# Side-chain replacements in a nanobody against a tRNA deaminase

The binder, a nanobody, covers a surface of tRNA(adenine(34)) deaminase, an enzyme from ecological metagenomes, where short helical stretches and loops meet a strand. The target sequence may be one domain of the protein. Every structure and effect described here is computed, not measured.

Target sequence: MKSKRLDDCYLYTTFEPCPMCTSAVIWAKMKGIVFGANMNDETEQCPQRIKIRCFNIIKKGTPKLELYSNFMRKECKELLKLCR

Starting nanobody: EVQLVESGGGLVQAGGSLRLSCAASGSIEDSPSMRWYRQAPGKQRELVASILYTGRTDYVDSVKGRFTISRDNAENTLYLQMNSLKPEDTAVYYCWDYVISYYDREYWGQGTQVTVSS

Folding the sequences together gives this model.
Amino acid sequence: MKSKRLDDCYLYTTFEPCPMCTSAVIWAKMKGIVFGANMNDETEQCPQRIKIRCFNIIKKGTPKLELYSNFMRKECKELLKLCR
Amino acid sequence: EVQLVESGGGLVQAGGSLRLSCAASGSIEDSPSMRWYRQAPGKQRELVASILYTGRTDYVDSVKGRFTISRDNAENTLYLQMNSLKPEDTAVYYCWDYVISYYDREYWGQGTQVTVSS
């Protein structure tokens, strides 16, 4: 029987997830989030439209998600220059 | 900017106990992870214990059952209770804090010396 949940899965992303994506991770009951570039690394080409840090969302969520940031941040910041 | 100040180190005989404190200059409510590291002379800095905002703790095998990491968000302080100390625990102990702010930065304390004599 297959699960409709992602209990042992982490979301890996180059750019800190917005509130919509962060909420989706909570609803999916994933284990956590790993991101490289954070909201303050935004560029004109790749802006953050809702300036709410994902940690402020997950610390109020159920289940409590693990968070790991700065994963390969230098490399992820370079990728933000490619947003178009 | 967060400043971390460790205290509670010192000289203790093997089998003794010490409690290390790390006072943060700001709130630790926005700290998803806090850690203790140690560095013995001539060795690389190693992780000793970590605590997540969820309450989950992890320890290096050599200290499991002897050390307890805890945090007090109201006092903005991280603790390391060290029991059954051994000479191999001798090191400078460093507090580490990762803060989610506009800077998303890790911060280090200056360290506190723990010396365990036989």

Numbering is sequential along each chain, not by an antibody scheme. On the target, Phe55, Ile58 and Lys59 lie in a helix, Glu66, Leu67 and Tyr68 in the strand, and Arg53, Lys64, Leu65, Ser69 and Asn70 in loops. Met39 and Asn40 form another helical patch. Every replacement is made in the binder, starting from the running best, which is initially the nanobody above.

## Trial 1: Leu52→Val

The Leu52→Val variant is predicted to be neither stronger nor weaker than the starting design, which remains the running best. In CDR2, Leu52 rests against target Glu66, whereas the shorter valine makes no lasting contact. This packing against an acidic side chain appears to be worth little.

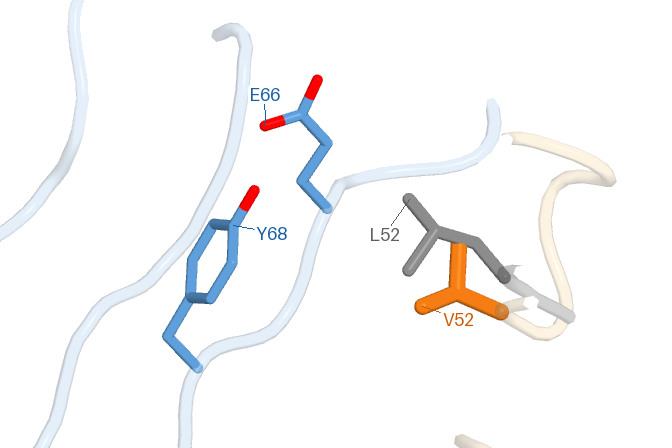
Leu52→Val near target Glu66 and Tyr68, with the old side chain in gray, the new one in orange and target residues in blue. Each close-up shows one of several predicted models, with close polar atoms joined by dashes; the description keeps to bonds found in a majority of the models.

## Trial 2: Pro32→Leu

Pro32→Leu gives a predicted gain in affinity and becomes the running best. Both proline and leucine at this CDR1 position lie against target Phe55 and Leu67, but the longer, more flexible leucine may fit that hydrophobic patch more closely. Elsewhere, binder Tyr102 gains packing with target Met39 and a backbone hydrogen bond to Arg53, while binder Leu52 loses its packing with target Glu66.

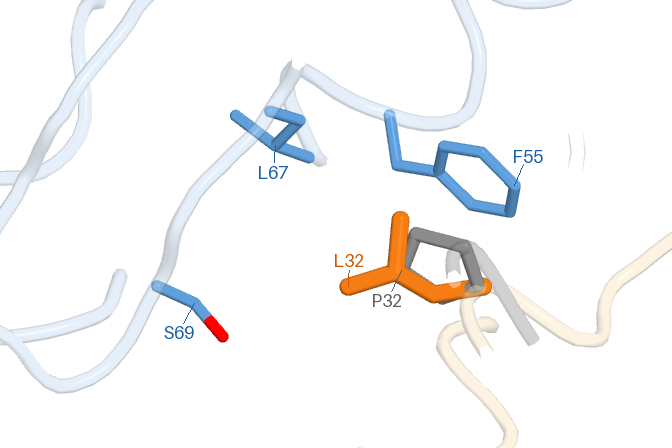
Pro32→Leu with target Phe55, Leu67 and Ser69.

## Trial 3: Arg56→Tyr

Should the binder carry Arg56→Tyr, its affinity is expected to hold steady, so the running best stands. Arg56 in CDR2 forms a salt bridge with target Glu66, and tyrosine finds no stable partner. The bridge seems dispensable, although new contacts elsewhere, including a backbone hydrogen bond from binder Glu29 to target Lys59, may offset its loss.

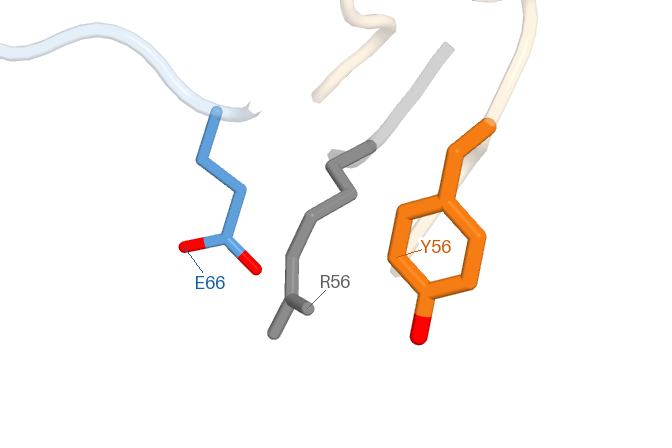
Arg56→Tyr with target Glu66.

## Trial 4: Ser31→His + Asp104→Ser

The binder bearing Ser31→His + Asp104→Ser is predicted to hold the target far less well than the running best, and is dropped. It has no reliable placement, so its contacts cannot be read. Beforehand, Ser31 only grazes target Phe55, while Asp104 in CDR3 forms a salt bridge with target Arg53. Losing that charge pair is a plausible cause, but the added bulk of histidine could also contribute.

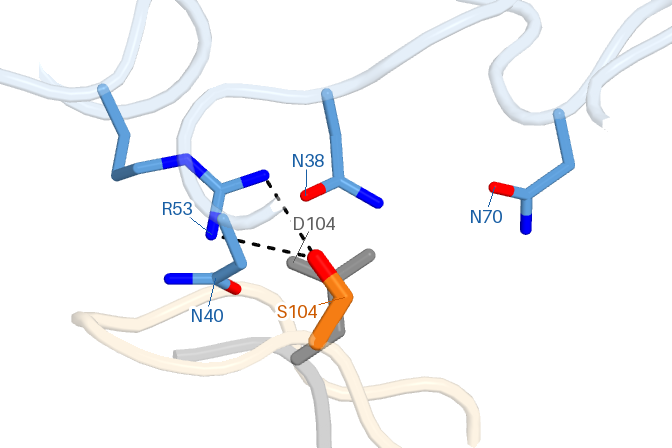
Asp104→Ser with target Asn38, Asn40, Arg53 and Asn70.

## Trial 5: Asp30→Asn + Tyr53→Trp + Thr54→Asp + Tyr98→Lys

With the running best as the baseline, these replacements sharply lower predicted affinity and are rejected. The variant's position on the target is uncertain. In the running best, Tyr53 lies against target Phe55, Ile58, Lys59 and Lys64 and hydrogen-bonds to the Leu65 backbone. Binder Asp30 pairs with target Lys59, binder Tyr98 hydrogen-bonds to target Asn70, and Thr54 makes only slight contact. With so much altered, no single replacement can be blamed.

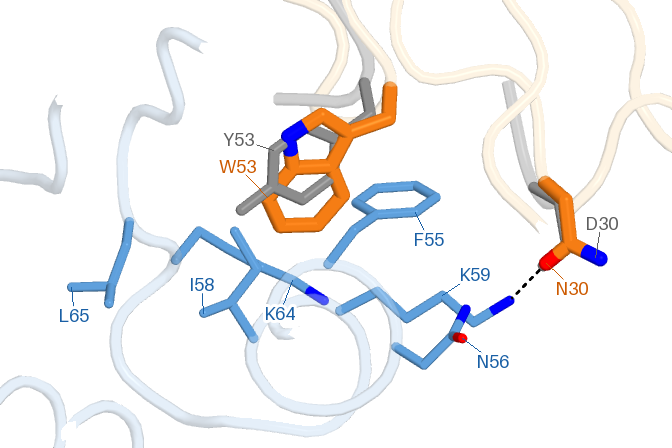
Tyr53→Trp and Asp30→Asn with target Phe55, Asn56, Ile58, Lys59, Lys64 and Leu65.

## Trial 6: Asp30→Asn + Leu32→Tyr + Ser33→Asp + Leu52→Tyr

In the prediction, this set seems to hurt binding, and it is not kept. Asn30 turns the salt bridge with target Lys59 into a hydrogen bond. Tyr32 keeps the packing on target Phe55 and Leu67 and adds a hydrogen bond to the Leu67 backbone. Binder positions 33 and 52 have no lasting contact before or after. These contacts do not clearly explain the loss.

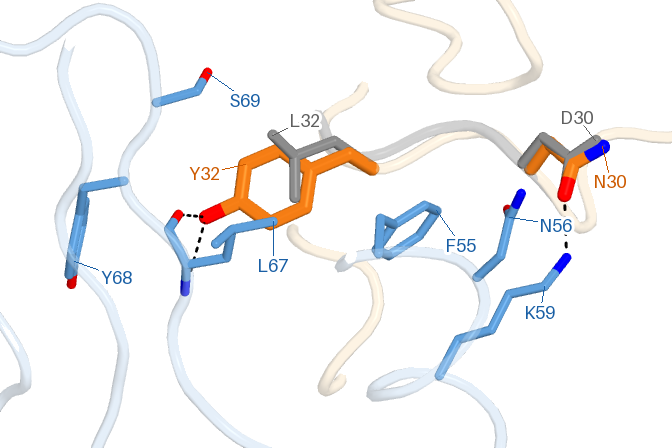
Leu32→Tyr and Asp30→Asn with target Phe55, Asn56, Lys59, Leu67, Tyr68 and Ser69.

## Trial 7: Tyr53→Phe + Arg56→Asp + Tyr102→Trp + Asp104→Ile

This variant is predicted to be much the weaker binder and is discarded. No dependable binding arrangement emerges. Phe53 lacks the hydroxyl for bonding to the target Leu65 backbone, Asp56 would put a like charge near target Glu66, and Ile104 cannot pair with target Arg53. Trp102 also enlarges the ring that meets target Met39. Any of these could contribute.

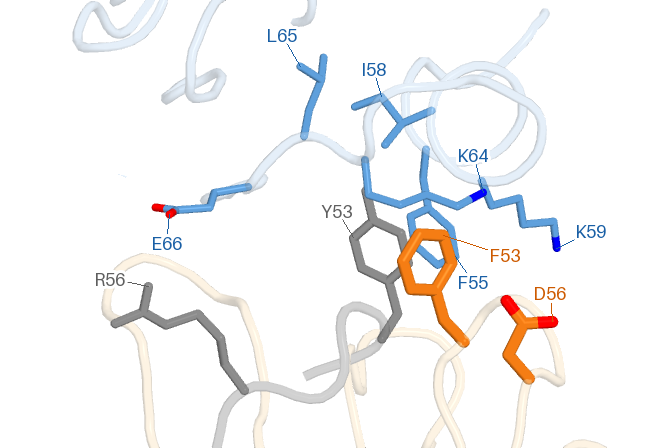
Tyr53→Phe and Arg56→Asp with target Phe55, Ile58, Lys59, Lys64, Leu65 and Glu66.

## Trial 8: Ser101→Val

Ser101→Val brings no change in predicted affinity, and serine is retained. At this CDR3 position, serine and valine alike only brush target Arg53 and Asn56. With so little contact, exchanging a small polar side chain for a small hydrophobic one appears to matter little.

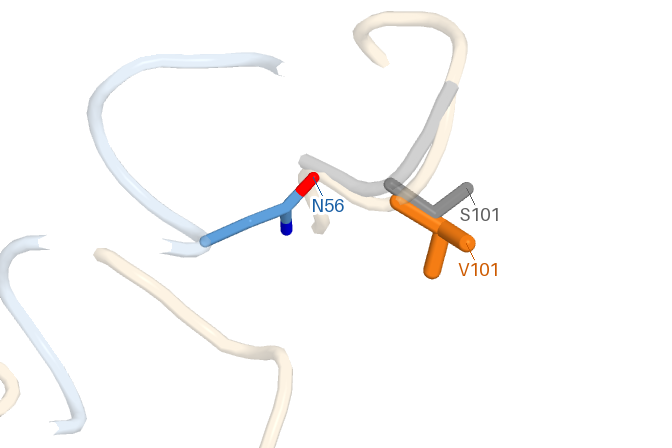
Ser101→Val with target Asn56.

## Trial 9: Ile100→Asp + Asp104→Thr

Should the binder carry Ile100→Asp + Asp104→Thr, its affinity is expected to fall steeply, so neither is adopted. The variant cannot be placed with confidence. Ile100 in CDR3 had packed against target Arg53 and Phe55, and a carboxylate is a poor substitute beside a phenyl ring. Threonine also removes the salt bridge from binder position 104 to target Arg53. The two effects cannot be separated.

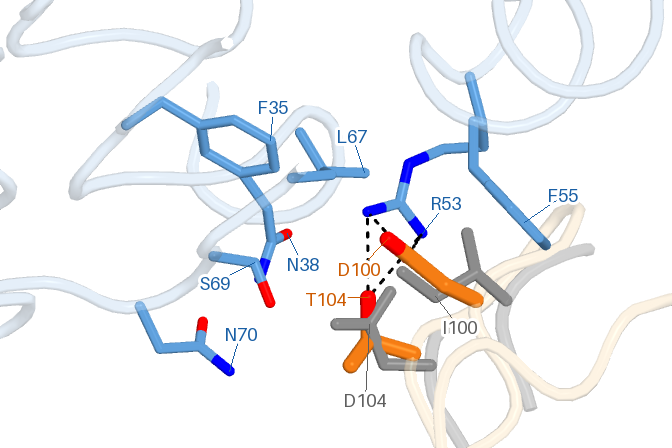
Ile100→Asp and Asp104→Thr with target Phe35, Asn38, Arg53, Phe55, Leu67, Ser69 and Asn70.

## Trial 10: Leu32→Tyr + Ser33→Thr + Leu52→Thr + Ser101→Tyr

The binder bearing these replacements is predicted to stick less well than the running best, which stands. Tyr32 again packs on target Phe55 and Leu67 and bonds to the Leu67 backbone. Thr33 and Thr52 make no stable contact, and Tyr101 stays as peripheral as serine was. Leu32→Tyr is shared with trial 6, suggesting that the patch suits leucine better than a large polar ring, though neither trial isolates it.

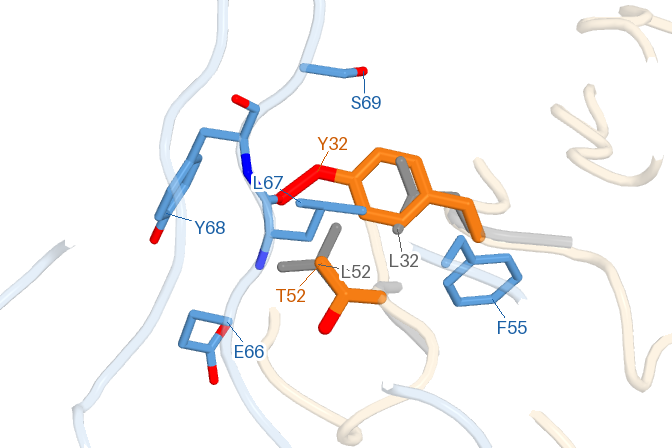
Leu32→Tyr and Leu52→Thr with target Phe55, Glu66, Leu67, Tyr68 and Ser69.

## Trial 11: Ser31→Gln + Leu32→Pro + Ser101→Gln + Tyr102→Asp

Relative to the running best, this combination greatly lowers computed affinity and is set aside. Its placement is unreliable. Proline undoes the gain of trial 2 at target Phe55 and Leu67, and Asp102 removes the ring that rested on target Met39. Both glutamines replace serines with only marginal contact. The reversion may account for part of the loss.

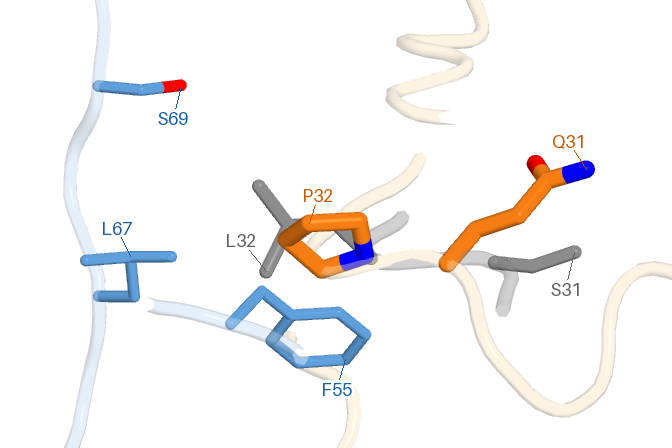
Leu32→Pro and Ser31→Gln with target Phe55, Leu67 and Ser69.

## Trial 12: Tyr103→Gln

Tyr103→Gln seems not to matter for predicted binding, and the running best is unchanged. Tyr103 in CDR3 lies against target Asn40, while glutamine only skims target Asn38 and Arg73. Neighbouring binder Tyr102 also loses its contacts with target Met39 and Arg53. This edge of the interface apparently tolerates some rearrangement.

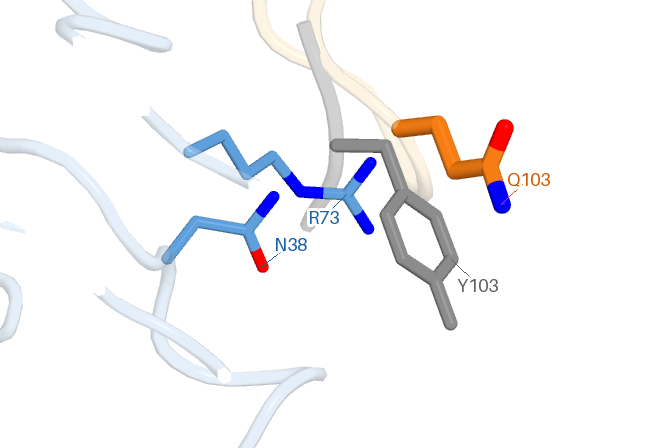
Tyr103→Gln with target Asn38 and Arg73, the old binder laid onto the new pose.

## Trial 13: Leu32→Trp + Thr54→Asp + Tyr102→Asp + Asp104→Trp

The variant with these replacements is predicted to be a far weaker binder and is not carried forward. It finds no convincing position on the target. Tryptophan may crowd the target Phe55 and Leu67 patch at binder position 32, and at position 104 it cannot form the salt bridge to target Arg53. The aspartates add charge where Thr54 grazed target Lys64 and Tyr102 met target Met39. Individual contributions remain unresolved.

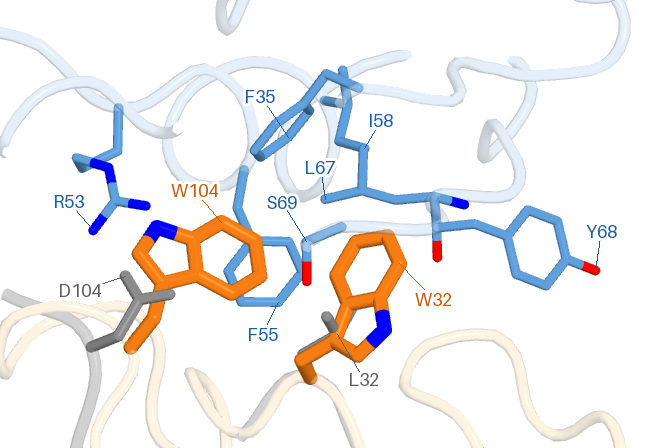
Asp104→Trp and Leu32→Trp with target Phe35, Arg53, Phe55, Ile58, Leu67, Tyr68 and Ser69, the variant laid onto the earlier design's pose.

## Trial 14: Tyr102→Asp + Tyr103→Phe

Tyr102→Asp + Tyr103→Phe gives a predicted loss in affinity and is rejected. Phe103 keeps the packing on target Asn40. Asp102 gives up the contacts with target Met39 and Arg53 for a backbone hydrogen bond to Asn40. Those same contacts vanish without penalty in trial 12, so the cost may lie in the new charge or an altered loop shape, although the aspartate is not tested alone.

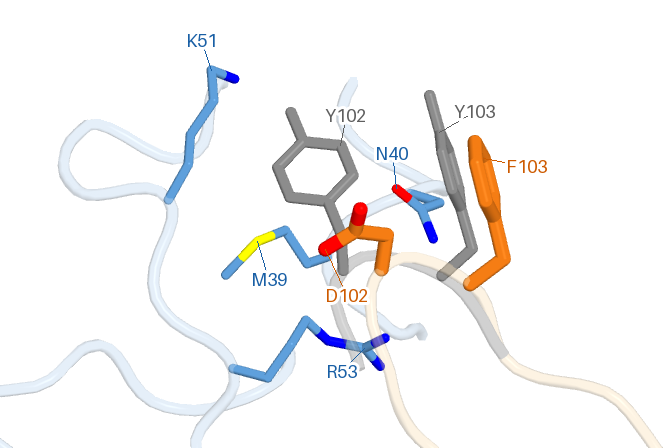
Tyr102→Asp and Tyr103→Phe with target Met39, Asn40, Lys51 and Arg53.

## Trial 15: Tyr53→Thr

Should the binder carry Tyr53→Thr, its affinity is expected to drop sharply, so tyrosine stays. This replacement alone leaves the binder without a credible placement. Threonine is probably too short to span target Phe55, Ile58, Lys59 and Lys64 or to reach the Leu65 backbone. Together with the tryptophan and phenylalanine variants, this suggests that the site favors tyrosine's combination of ring and hydroxyl.

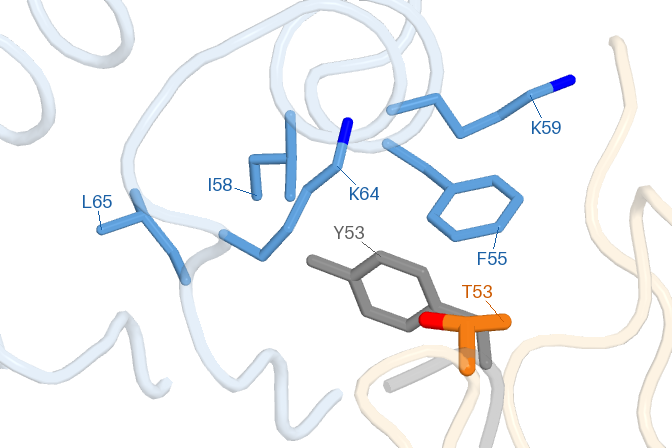
Tyr53→Thr with target Phe55, Ile58, Lys59, Lys64 and Leu65.

## Trial 16: Glu29→Asp + Thr54→Phe

The binder bearing Glu29→Asp + Thr54→Phe is predicted to stick better and becomes the running best. Glu29 in CDR1 had only slight contact, whereas Asp29 makes a backbone hydrogen bond to target Lys59. In CDR2, Phe54 packs on target Lys64, which threonine merely grazed, and a ring suits lysine's long aliphatic stem. The backbone bond also appears in trial 3 without a gain, hinting at a role for phenylalanine, but the improvement belongs to the pair.

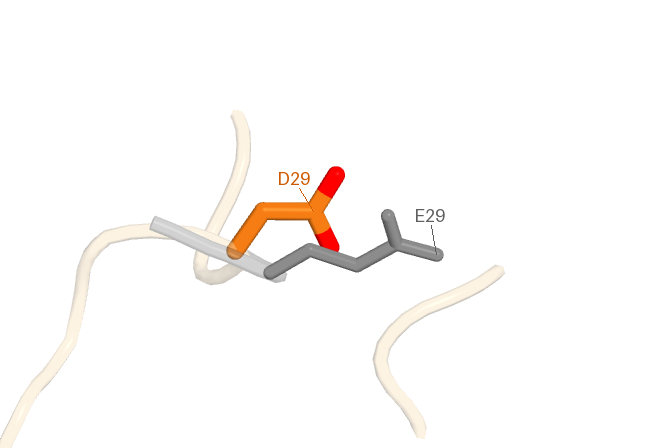
Glu29→Asp, with no target residue close enough to be drawn.

## Trial 17: Tyr98→Asn

Against the running best, Tyr98→Asn greatly lowers predicted affinity and is discarded. Tyr98 in CDR3 hydrogen-bonds to target Ser69 and Asn70, while asparagine only just reaches Ser69. Binder Asp29 also loses its bond to target Lys59. Asparagine can form hydrogen bonds too, so the position probably depends on tyrosine's reach and rigid ring as well as its polarity.

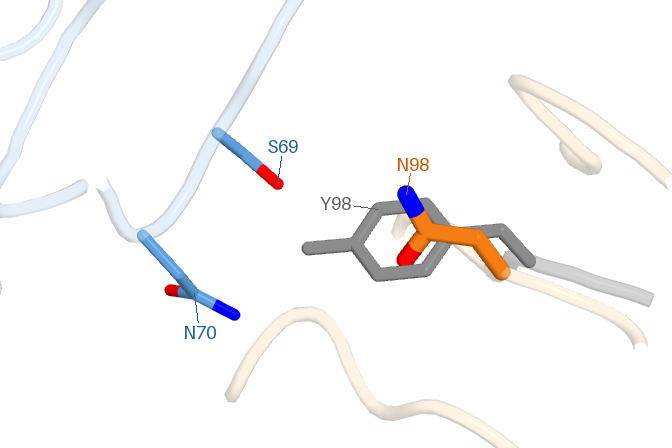
Tyr98→Asn with target Ser69 and Asn70.

## Trial 18: Asp30→Asn + Ser33→Leu + Leu52→Tyr + Arg105→Val

In the prediction, this set seems to help binding, and it becomes the running best. Asn30 trades the salt bridge with target Lys59 for a hydrogen bond, and positions 33 and 105 still make no lasting contact. Where Leu52 grazed target Glu66, Tyr52 packs on target Tyr68. Binder Phe54 spreads onto target Glu66, Leu67 and Tyr68, while binder Arg56 loses its salt bridge.

Broader aromatic packing along the strand may explain the gain. However, Asp30→Asn and Leu52→Tyr also occur in the weaker variant of trial 6, so any benefit from them depends on the surrounding residues.

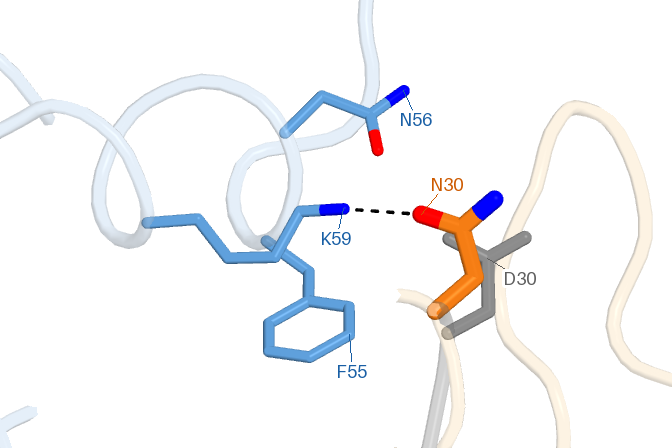
Asp30→Asn with target Phe55, Asn56 and Lys59.

## The best design and what the target favors

The best design overall comes from trial 18 and carries Glu29→Asp + Asp30→Asn + Pro32→Leu + Ser33→Leu + Leu52→Tyr + Thr54→Phe + Arg105→Val. It is predicted to bind far better than the starting nanobody, with moderate confidence in the modelled interface.

Final nanobody: EVQLVESGGGLVQAGGSLRLSCAASGSIDNSLLMRWYRQAPGKQRELVASIYYFGRTDYVDSVKGRFTISRDNAENTLYLQMNSLKPEDTAVYYCWDYVISYYDVEYWGQGTQVTVSS

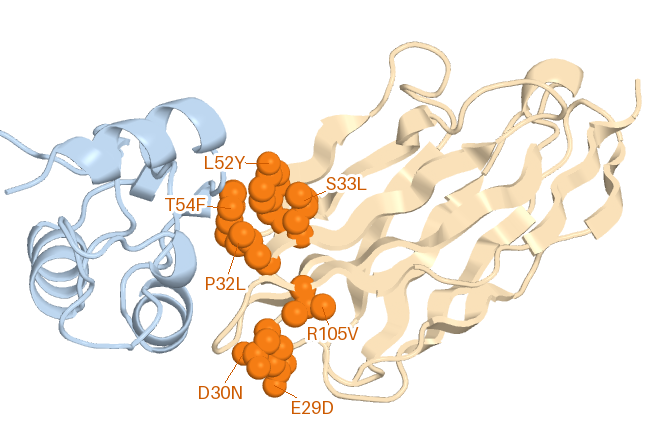
The whole final complex, with the target in pale blue, the binder in pale orange and side chains that differ from the start as orange spheres.

The predictions favor hydrophobic cover for target Phe55, supplied by binder Leu32, Tyr53 and Ile100. Single replacements give the firmest guidance: leucine over proline at binder position 32, tyrosine at 53 to pack and bond to the target Leu65 backbone, and tyrosine at 98 to reach target Asn70. Combined replacements further support aromatic rings at binder positions 52 and 54 along the target strand, and aspartate at 104 opposite target Arg53. Every variant lacking that aspartate fares far worse, though each has other changes too.

Binder positions 56, 101 and 103 tolerate the single replacements tried, and the best design does without salt bridges to target Lys59 and Glu66. The predictions argue most clearly against shortening binder Tyr53 or Tyr98, and more tentatively against large rings at position 32 or acidic side chains at positions 54, 100 and 102.